Student: One residue stands out on this target, a glutaredoxin-related protein from Chthonomonas: a tryptophan in a loop, just before a Cys-Pro-Asp-Cys stretch. A small helical binder is already placed against it. Here are the sequences.

Target: MIVVYSTAWCPDCLRARQVLKEAEVDFVEIDIERTPCAEEAMRAVNGNVGKVPTILIEAIPEERLVLVEPSDKELREVLAAYKRRREEGELGGRC
Starting binder: SGEEPIFTAEQAEVIIKALKEKGFDEDKVKKMVNSVSYVPELLANQVDFYTEKDIEALRVIYDVLKEKFPDVVEEYGLDEVFEAIFAAQ

Folding the sequences together gives this model.
């Protein structure tokens, strides 16, 4: 599961959105300017910081990461690890 | 170059002023102008995130750029960027 707190018109948000699309991962985007209480929810998970993008990444229920304004390189590395971890969970659940 | 803004602060203020005069929200227009300035090459690939008001504001931005800063439009290929945005809607 990936959740992105963002705005439509933030350069860092546009960069992160592009990296997520290139990684071909499913994600939910929450526009903090359009969703009531979304900025408060974002601040609750990122240490009360008003910075976008804030990205929640949870490959399995016990492994939640919170990224605040990650670089493209950092986000790519985390997404690669996320994809590997999800594949391990799917294969392990099979046999 | 790819990580530098394509607008000077003065150019950005001219565009922002034009958007404000047309009744667009000041906080949002500053963010839009900043995004056009820093990441123009990403805009056409993300049209599915834009509202109808966003598209209206982008038309104003493009019109101002063509009228007042045609050298910027030519140097950074902004005709292609904006035409792709408007074609995708």
């Amino acid at each position: 599961m990936i959740v992105v707190y963002s705005t439509a018109w933030c350069p860092d948000c546009l960069r992160a959105r592009q990296v997520l699309k290139e990684a071909e991962v499913d994600f939910v985007e929450i526009d903090i300017e359009r969703t009531p209480c979304a900025e408060e929810a974002m601040r609750a998970v990122n240490g009360n910081v008003g910075k976008v993008p804030t990205i929640l990444i949870e490959a399995i229920p016990e492994e939640r990461l919170v990224l605040v304004e990650p670089s493209d390189k950092e986000l790519r590395e985390v997404l690669a690890a996320y994809k590997r971890r999800r594949e391990e969970g799917e294969l392990g659940g099979r046999c | 170059s790819g990580e530098e803004p394509i607008f000077t602060a003065e150019q950005a203020e001219v565009i922002i002023k034009a958007l404000k005069e047309k009744g667009f929200d000041e906080d949002k227009v500053k963010k839009m102008v900043n995004s056009v300035s820093y990441v123009p090459e990403l805009l056409a690939n993300q049209v599915d995130f834009y509202t109808e008001k966003d598209i209206e504001a982008l038309r104003v931005i493009y019109d101002v750029l063509k009228e007042k800063f045609p050298d910027v439009v030519e140097e950074y290929g902004l005709d292609e960027v904006f035409e792709a945005i408007f074609a995708a809607q």

How does the binder meet that tryptophan?

Tutor: It surrounds target Trp9. From binder helix 2, Lys28, Lys31, Met32 and Ser35 pack on it; Tyr50, in a loop, and Asp54 and Leu58, on helix 4, do the same. Asp54 also hydrogen-bonds to it, and Lys31 forms a salt bridge with target Glu33. Beside this, binder Tyr38 and Val39 cover target Pro11, while Leu42, Gln46 and Phe49 on helix 3 run along target Leu14, Arg15, Arg17 and Gln18. Nobody has measured binding here: structures and effects alike come from a prediction model. Each step tries two changes together, and they are kept only if the working design is predicted to improve.

Student: Step 1 is Ser1 to Asn with Tyr50 to Phe. What happens?

Tutor: The pair is predicted to be neutral, so the working design stays as it was. Residue 1 has no steady contact with the target before or after. Phe50 still packs on target Trp9, as Tyr50 does. The likely reason is that the aromatic ring does most of the work here, and both residues have one.

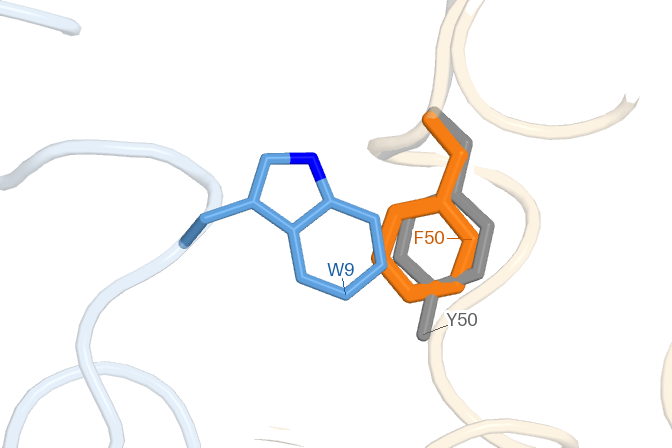
Tyr50 to Phe beside target Trp9, with the old side chain gray, the new one orange and the target's residue blue. Throughout, dashed lines are the polar contacts of just the one model drawn; the discussion ignores those that don't recur across predictions.

Student: Step 2 is Phe49 to Tyr on helix 3 with Leu58 to Phe on helix 4. How does it fare?

Tutor: The modelled interaction gets weaker, and neither change is kept. Phe49 starts out packed on target Arg17 and Glu29, and Leu58 on target Trp9. With both replaced, the model settles on no reliable placement, so there are no new contacts to read. The larger ring at 58 may crowd the tryptophan, but the step can't separate the two changes.

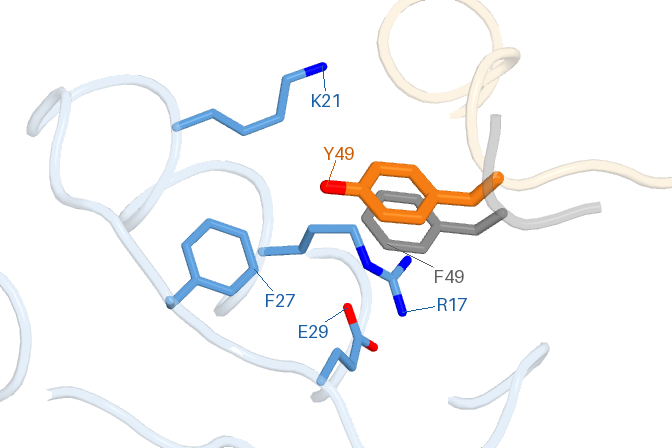
Phe49 to Tyr, with target Arg17, Lys21, Phe27 and Glu29.

Student: Step 3 is Tyr38 to Lys at the end of helix 2 with Asn45 to Asp on helix 3. And this one?

Tutor: Predicted affinity rises by a large margin, so Lys38 and Asp45 both join the working design. Lys38 still packs on target Pro11, as Tyr38 does. Asp45 keeps the hydrogen bond from its backbone to target Lys21 and adds one to target Gln18, which binder Gln46 now reaches as well. A negative charge near a lysine is probably welcome, though the share owed to each change is unknown.

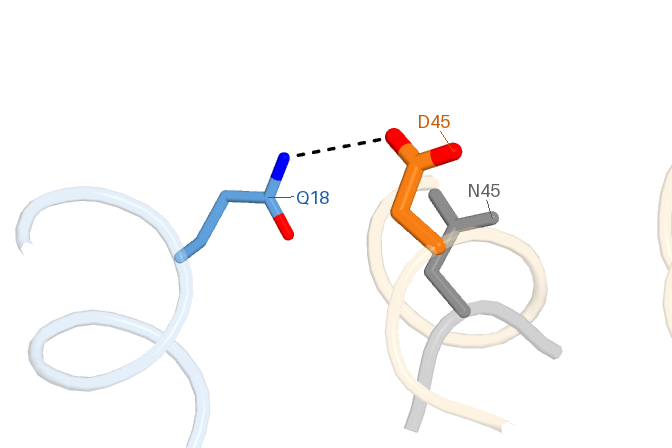
Asn45 to Asp, with target Gln18.

Student: Step 4 is Glu3 to Asn with Leu58 to Val. Does the pair help?

Tutor: No, it is computed to be unfavorable, and the working design keeps Glu3 and Leu58. Asn3 only grazes target Arg15. Val58 still packs on target Trp9, but it is smaller and presumably covers less of it. Around it, Lys31 leaves the tryptophan and Gln46 loses its bond to the backbone of target Leu14. Asp45 gains a salt bridge with target Lys21, which evidently doesn't make up for the rest.

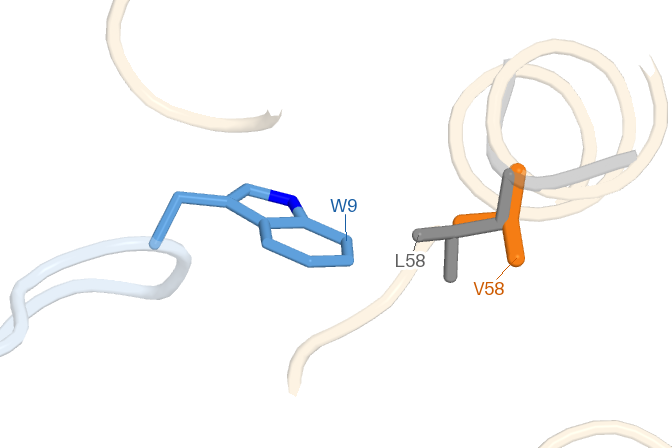
Leu58 to Val at target Trp9, with the old binder laid onto the new pose.

Student: Step 5 is Gly2 to Asn with Lys31 to Gln. What does the model say?

Tutor: It is predicted to be strongly damaging, and the changes are dropped. Residue 2 has no steady contact either way, so the visible differences are at 31. Lys31 packs on target Trp9 and pairs its charge with target Glu33; Gln31 keeps only a hydrogen bond to that glutamate. Lys28 moves onto the tryptophan, without rescuing the design. A neutral side chain can't form the salt bridge, which is the likeliest cost.

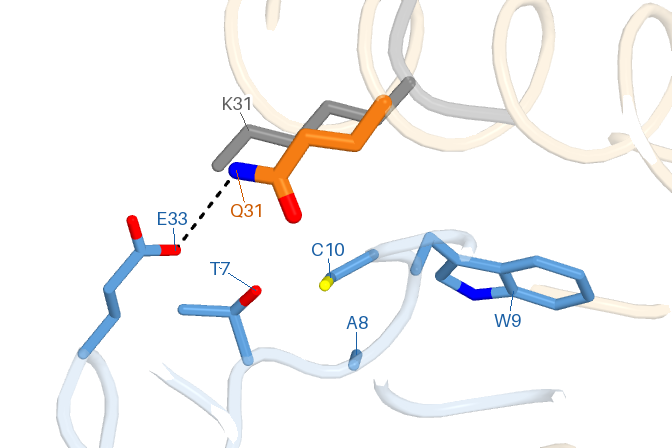
Lys31 to Gln, with target Thr7, Ala8, Trp9, Cys10 and Glu33.

Student: Step 6 is Lys28 to Ala with Gln46 to Ile. How does that turn out?

Tutor: Predicted affinity falls sharply, and Lys28 and Gln46 stay. In the working design Lys28 has only a slight contact with target Trp9. Gln46 does far more: it packs on target Leu14 and Arg17 and hydrogen-bonds to Arg17, Gln18 and the backbone of Leu14. The variant has no dependable pose. Isoleucine can't form side-chain hydrogen bonds, so losing them is a reasonable suspect.

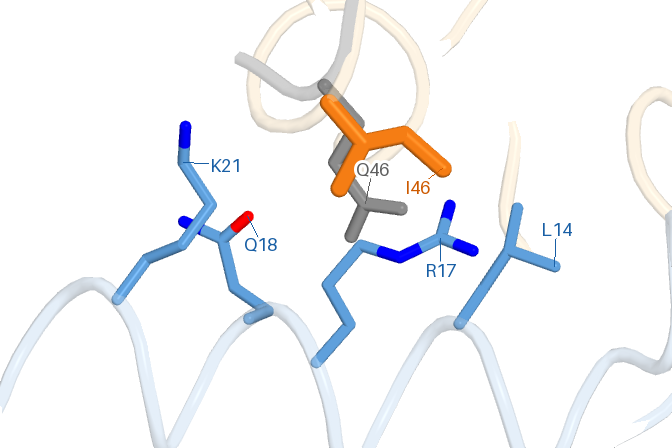
Gln46 to Ile, with target Leu14, Arg17, Gln18 and Lys21, the variant laid onto the earlier design's pose.

Student: Step 7 is Leu43 to Trp on helix 3, with Tyr50 to Phe again. What now?

Tutor: The modelled interaction gets much weaker, so the working design is unchanged. Leu43 makes only light contact with target Trp9 and Leu14, and Tyr50 packs on Trp9. The model can't place the variant with confidence. As Tyr50 to Phe is neutral in step 1 beside a different partner, the bulk of Trp43 is the more likely problem, though not a proven one.

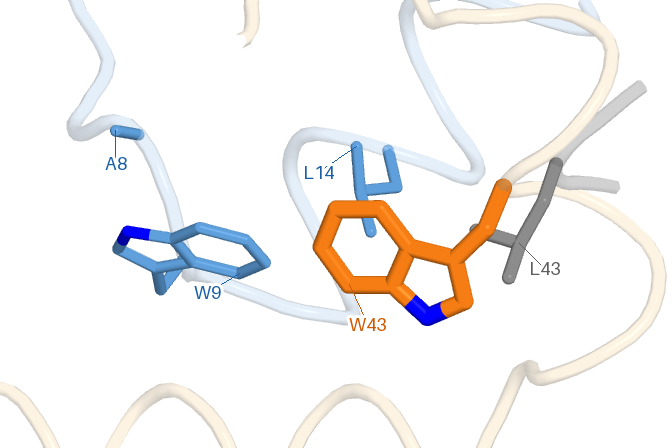
Leu43 to Trp, with target Ala8, Trp9 and Leu14.

Student: Step 8 is Ala44 to Lys, once more with Tyr50 to Phe. Any better?

Tutor: This pair is predicted to be deleterious, and it isn't carried forward. Residue 44 touches nothing steadily before or after, and Phe50 stays on target Trp9. Elsewhere, binder Glu3 forms a salt bridge with target Arg15 but comes close to target Asp12, a like charge, and Ser35 loses its hydrogen bond to the backbone of Trp9. That lost bond may matter, but the contacts don't show which change causes it.

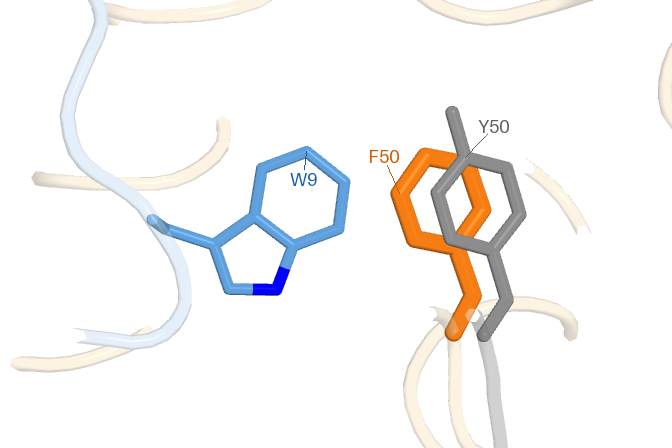
Tyr50 to Phe at target Trp9, in the variant that also carries Ala44 to Lys.

Student: Step 9 is Met32 to Phe with Phe49 to Trp. What is the effect?

Tutor: It is computed to be highly unfavorable, and Met32 and Phe49 remain. Phe32 still packs on target Trp9. Trp49, however, leaves target Arg17 for Ser6, Thr7, Ala8, Glu29 and Asp31, with a backbone hydrogen bond to Arg34. Lys31 comes off Trp9, and Gln46 swaps its bond to the backbone of Leu14 for one to that of Thr7. The larger Trp49 may not fit the original spot, so the binder sits differently.

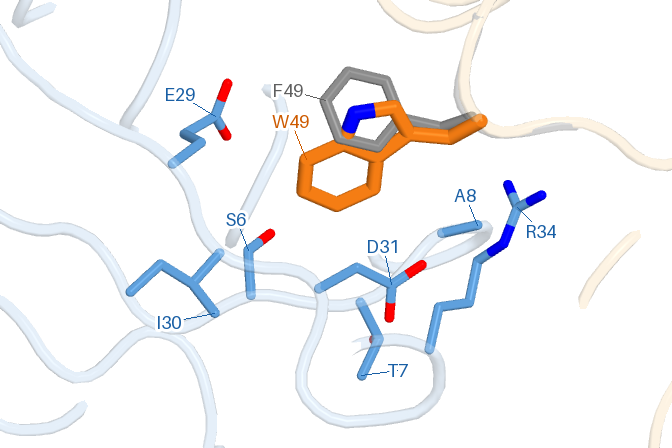
Phe49 to Trp, with target Ser6, Thr7, Ala8, Glu29, Ile30, Asp31 and Arg34, the old binder laid onto the new pose.

Student: Step 10 is Gln46 to Asn with Tyr50 to Arg. Does the model accept it?

Tutor: Hardly: predicted affinity drops a long way, and both changes are discarded. Asn46 keeps target Leu14 and a hydrogen bond to Arg17, but loses Gln18 and bonds to the backbone of Ala8 rather than Leu14. Arg50 still packs on target Trp9, yet Lys31 no longer does, and Ser35 loses its bond there. Asparagine is shorter than glutamine, which probably limits its reach.

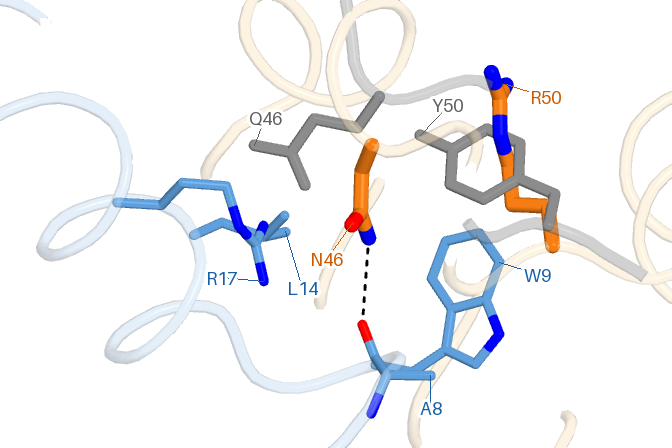
Gln46 to Asn and Tyr50 to Arg, with target Ala8, Trp9, Leu14 and Arg17, the old binder laid onto the new pose.

Student: Step 11 is Lys38 to Tyr with Asp45 to Tyr. What comes of it?

Tutor: The pair is predicted to be severely damaging, so Lys38 and Asp45 stay. Lys38 packs on target Pro11, and Asp45 bonds to target Gln18 and, through its backbone, to Lys21. No trustworthy pose emerges for the variant. Tyr45 is bulkier and gives up the negative charge near Lys21, a plausible reason for the loss.

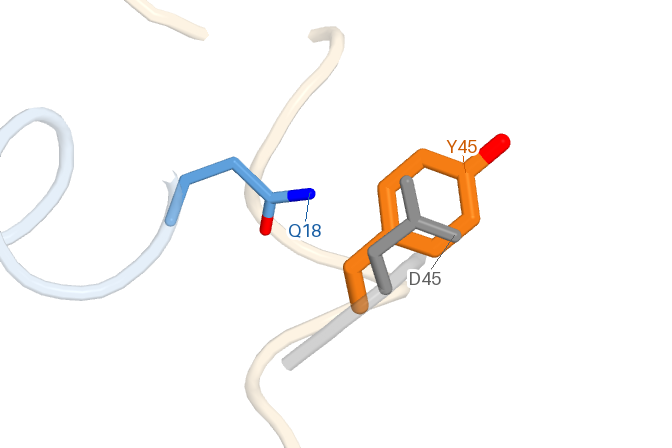
Asp45 to Tyr, with target Gln18.

Student: Step 12 is Asp48 to Thr with Phe49 to Tyr, both on helix 3. How does it do?

Tutor: It is predicted to be advantageous, a plain gain, and Thr48 and Tyr49 enter the working design. Asp48 only grazes target Lys21, and Thr48 has no steady contact. Tyr49 packs on target Arg17 just as Phe49 does. The contacts don't explain the improvement. Phe49 to Tyr also appears in step 2, where the pair does worse, so its partner and the surrounding design matter.

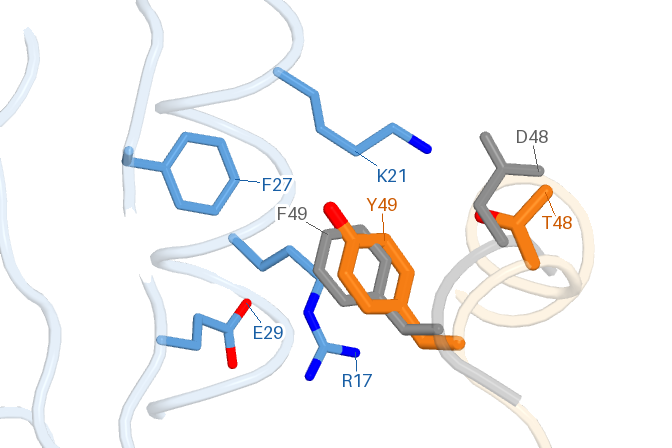
Phe49 to Tyr and Asp48 to Thr, with target Arg17, Lys21, Phe27 and Glu29.

Student: Step 13 is Ser35 to Val with Leu42 to Arg. What is predicted?

Tutor: A much weaker interaction, and neither change is kept. Ser35 packs on target Trp9 and hydrogen-bonds to its backbone, which valine's side chain cannot do. Leu42 packs on target Leu14, Arg15 and Gln18, so Arg42 would bring a positive charge towards Arg15. Either could hurt, and the model offers no firm pose to decide between them.

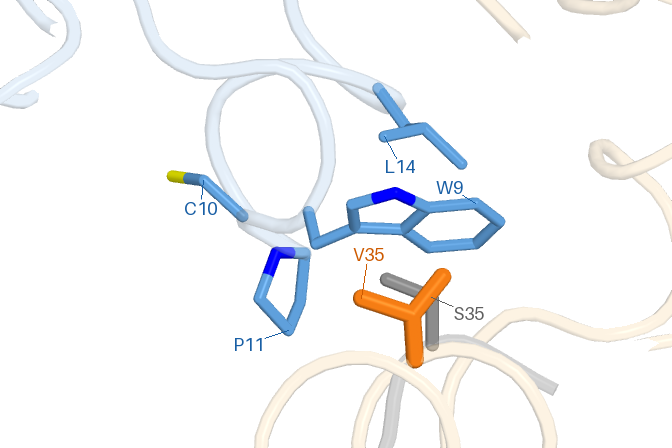
Ser35 to Val, with target Trp9, Cys10, Pro11 and Leu14.

Student: Step 14 is Lys38 to Ser with Tyr49 to Phe. Is that tolerated?

Tutor: It isn't: the pair is computed to be very unfavorable, and Lys38 and Tyr49 stay. Ser38 still touches target Pro11. Phe49 shifts from target Arg17 to Thr7, Ala8, Glu29 and Asp31, Lys31 loses its salt bridge with Glu33, and Asp45 loses Gln18 and Lys21. The binder seems to have settled differently. Phe49 does sit on Arg17 in earlier designs, so phenylalanine alone needn't cause the shift.

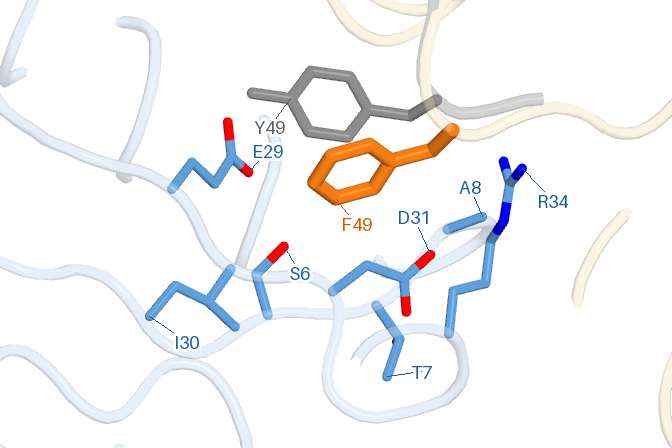
Tyr49 to Phe, with target Ser6, Thr7, Ala8, Glu29, Ile30, Asp31 and Arg34, the old binder laid onto the new pose.

Student: Step 15 is Glu3 to Ser with Asp54 to Lys. And the result?

Tutor: Predicted affinity falls steeply, and the working design holds. Glu3 makes only a faint contact with target Arg15. Asp54 packs on target Trp9 and hydrogen-bonds to it, and lysine reverses the charge at that spot. That is the likelier cause, though the variant's pose is too uncertain to confirm it.

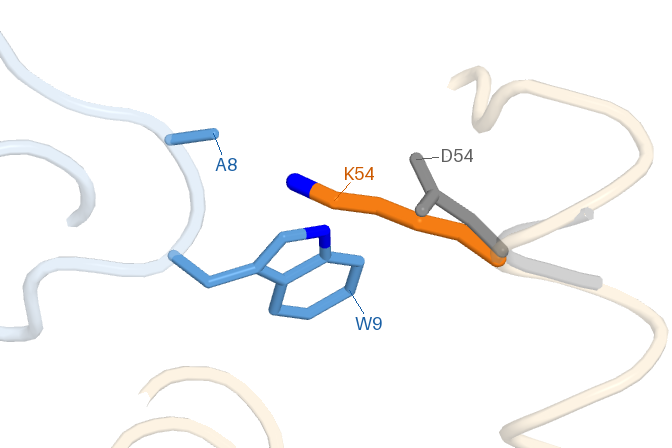
Asp54 to Lys, with target Ala8 and Trp9, the variant laid onto the earlier design's pose.

Student: Step 16 is Ser35 to Trp with Gln46 to Trp. What does this do?

Tutor: It is predicted to be highly deleterious, so Ser35 and Gln46 remain. Both hydrogen-bond to the target, Ser35 to the backbone of Trp9 and Gln46 to Leu14, Arg17 and Gln18. Tryptophan is far larger than either, so crowding is a fair guess, but again no pose can be relied on.

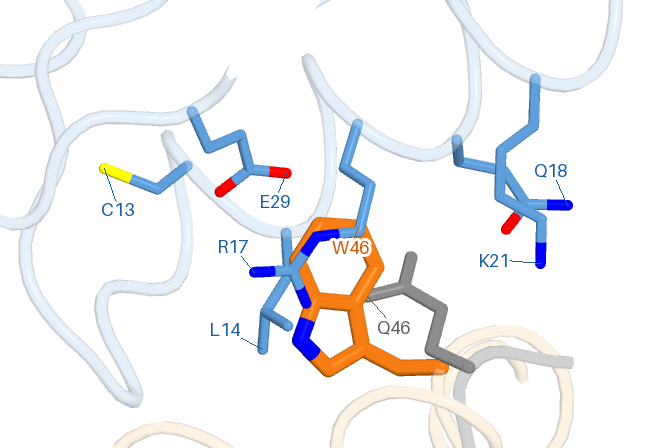
Gln46 to Trp, with target Cys13, Leu14, Arg17, Gln18, Lys21 and Glu29, the variant laid onto the earlier design's pose.

Student: Step 17 is Met32 to Gly with Gln46 to Asn. How does the model respond?

Tutor: With a large predicted loss, and the changes are rejected. Met32 packs on target Trp9, and glycine has no side chain to do so. Asn46 is again the shorter amide. Both probably cost something, but without a confident pose their shares can't be told apart.

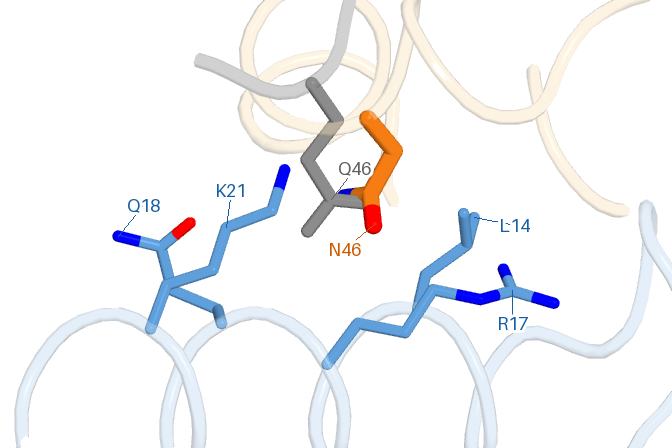
Gln46 to Asn, with target Leu14, Arg17, Gln18 and Lys21.

Student: Step 18 is Asp54 to Gly with Leu58 to Glu, both on helix 4. What follows?

Tutor: The modelled interaction weakens greatly, and Asp54 and Leu58 are retained. Both pack on target Trp9, and Asp54 also hydrogen-bonds to it. Glycine removes that side chain, while glutamate puts a charge where a greasy one sits. Either is a likely cost, though no sound pose shows the result.

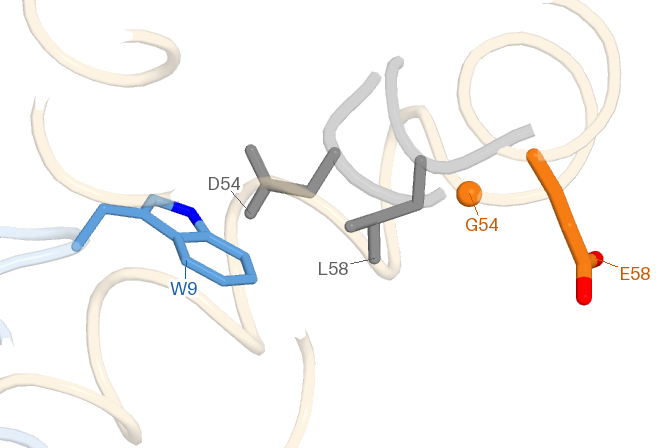
Asp54 to Gly and Leu58 to Glu at target Trp9, the variant laid onto the earlier design's pose.

Student: So which design comes out best overall?

Tutor: The one from step 12. It differs from the start by Lys38, Asp45, Thr48 and Tyr49, and its predicted affinity is far higher.

Final binder: SGEEPIFTAEQAEVIIKALKEKGFDEDKVKKMVNSVSKVPELLADQVTYYTEKDIEALRVIYDVLKEKFPDVVEEYGLDEVFEAIFAAQ

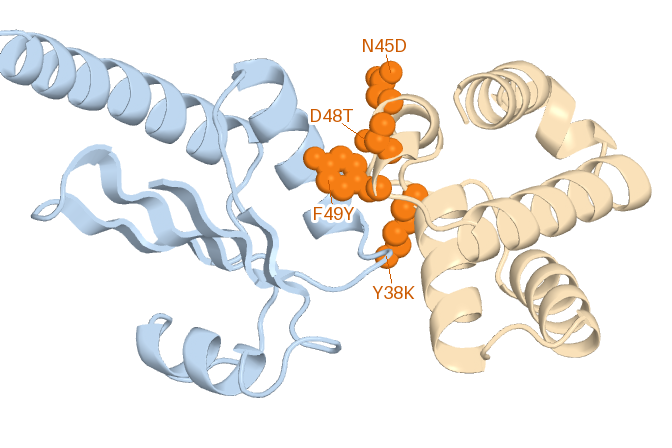
The whole final complex, target pale blue and binder pale orange, with the side chains that differ from the start as orange spheres.

Student: What does this target want from a binder, then?

Tutor: The predictions favor a close surround for target Trp9. That means an aromatic at 50, where Tyr and Phe look interchangeable in step 1; greasy side chains at 32 and 58, with Leu58 ahead of the Phe, Val and Glu pairs; a small hydroxyl at 35; and an aspartate at 54. Lysine at 31 suits both Trp9 and Glu33. Along helix 3, they favor a greasy residue at 42 beside target Leu14 and Arg15, aspartate at 45 near Gln18 and Lys21, and glutamine at 46, where Ile, Asn and Trp all come with large losses. Lys38 on Pro11 and Tyr49 on Arg17 belong to the best design, but their own shares aren't isolated. What to avoid is bulk at 35, 43 or 46, a positive charge at 42 or 54, and loss of the charge at 31. Nearly all of this comes from paired changes, so each point is a lead to test alone.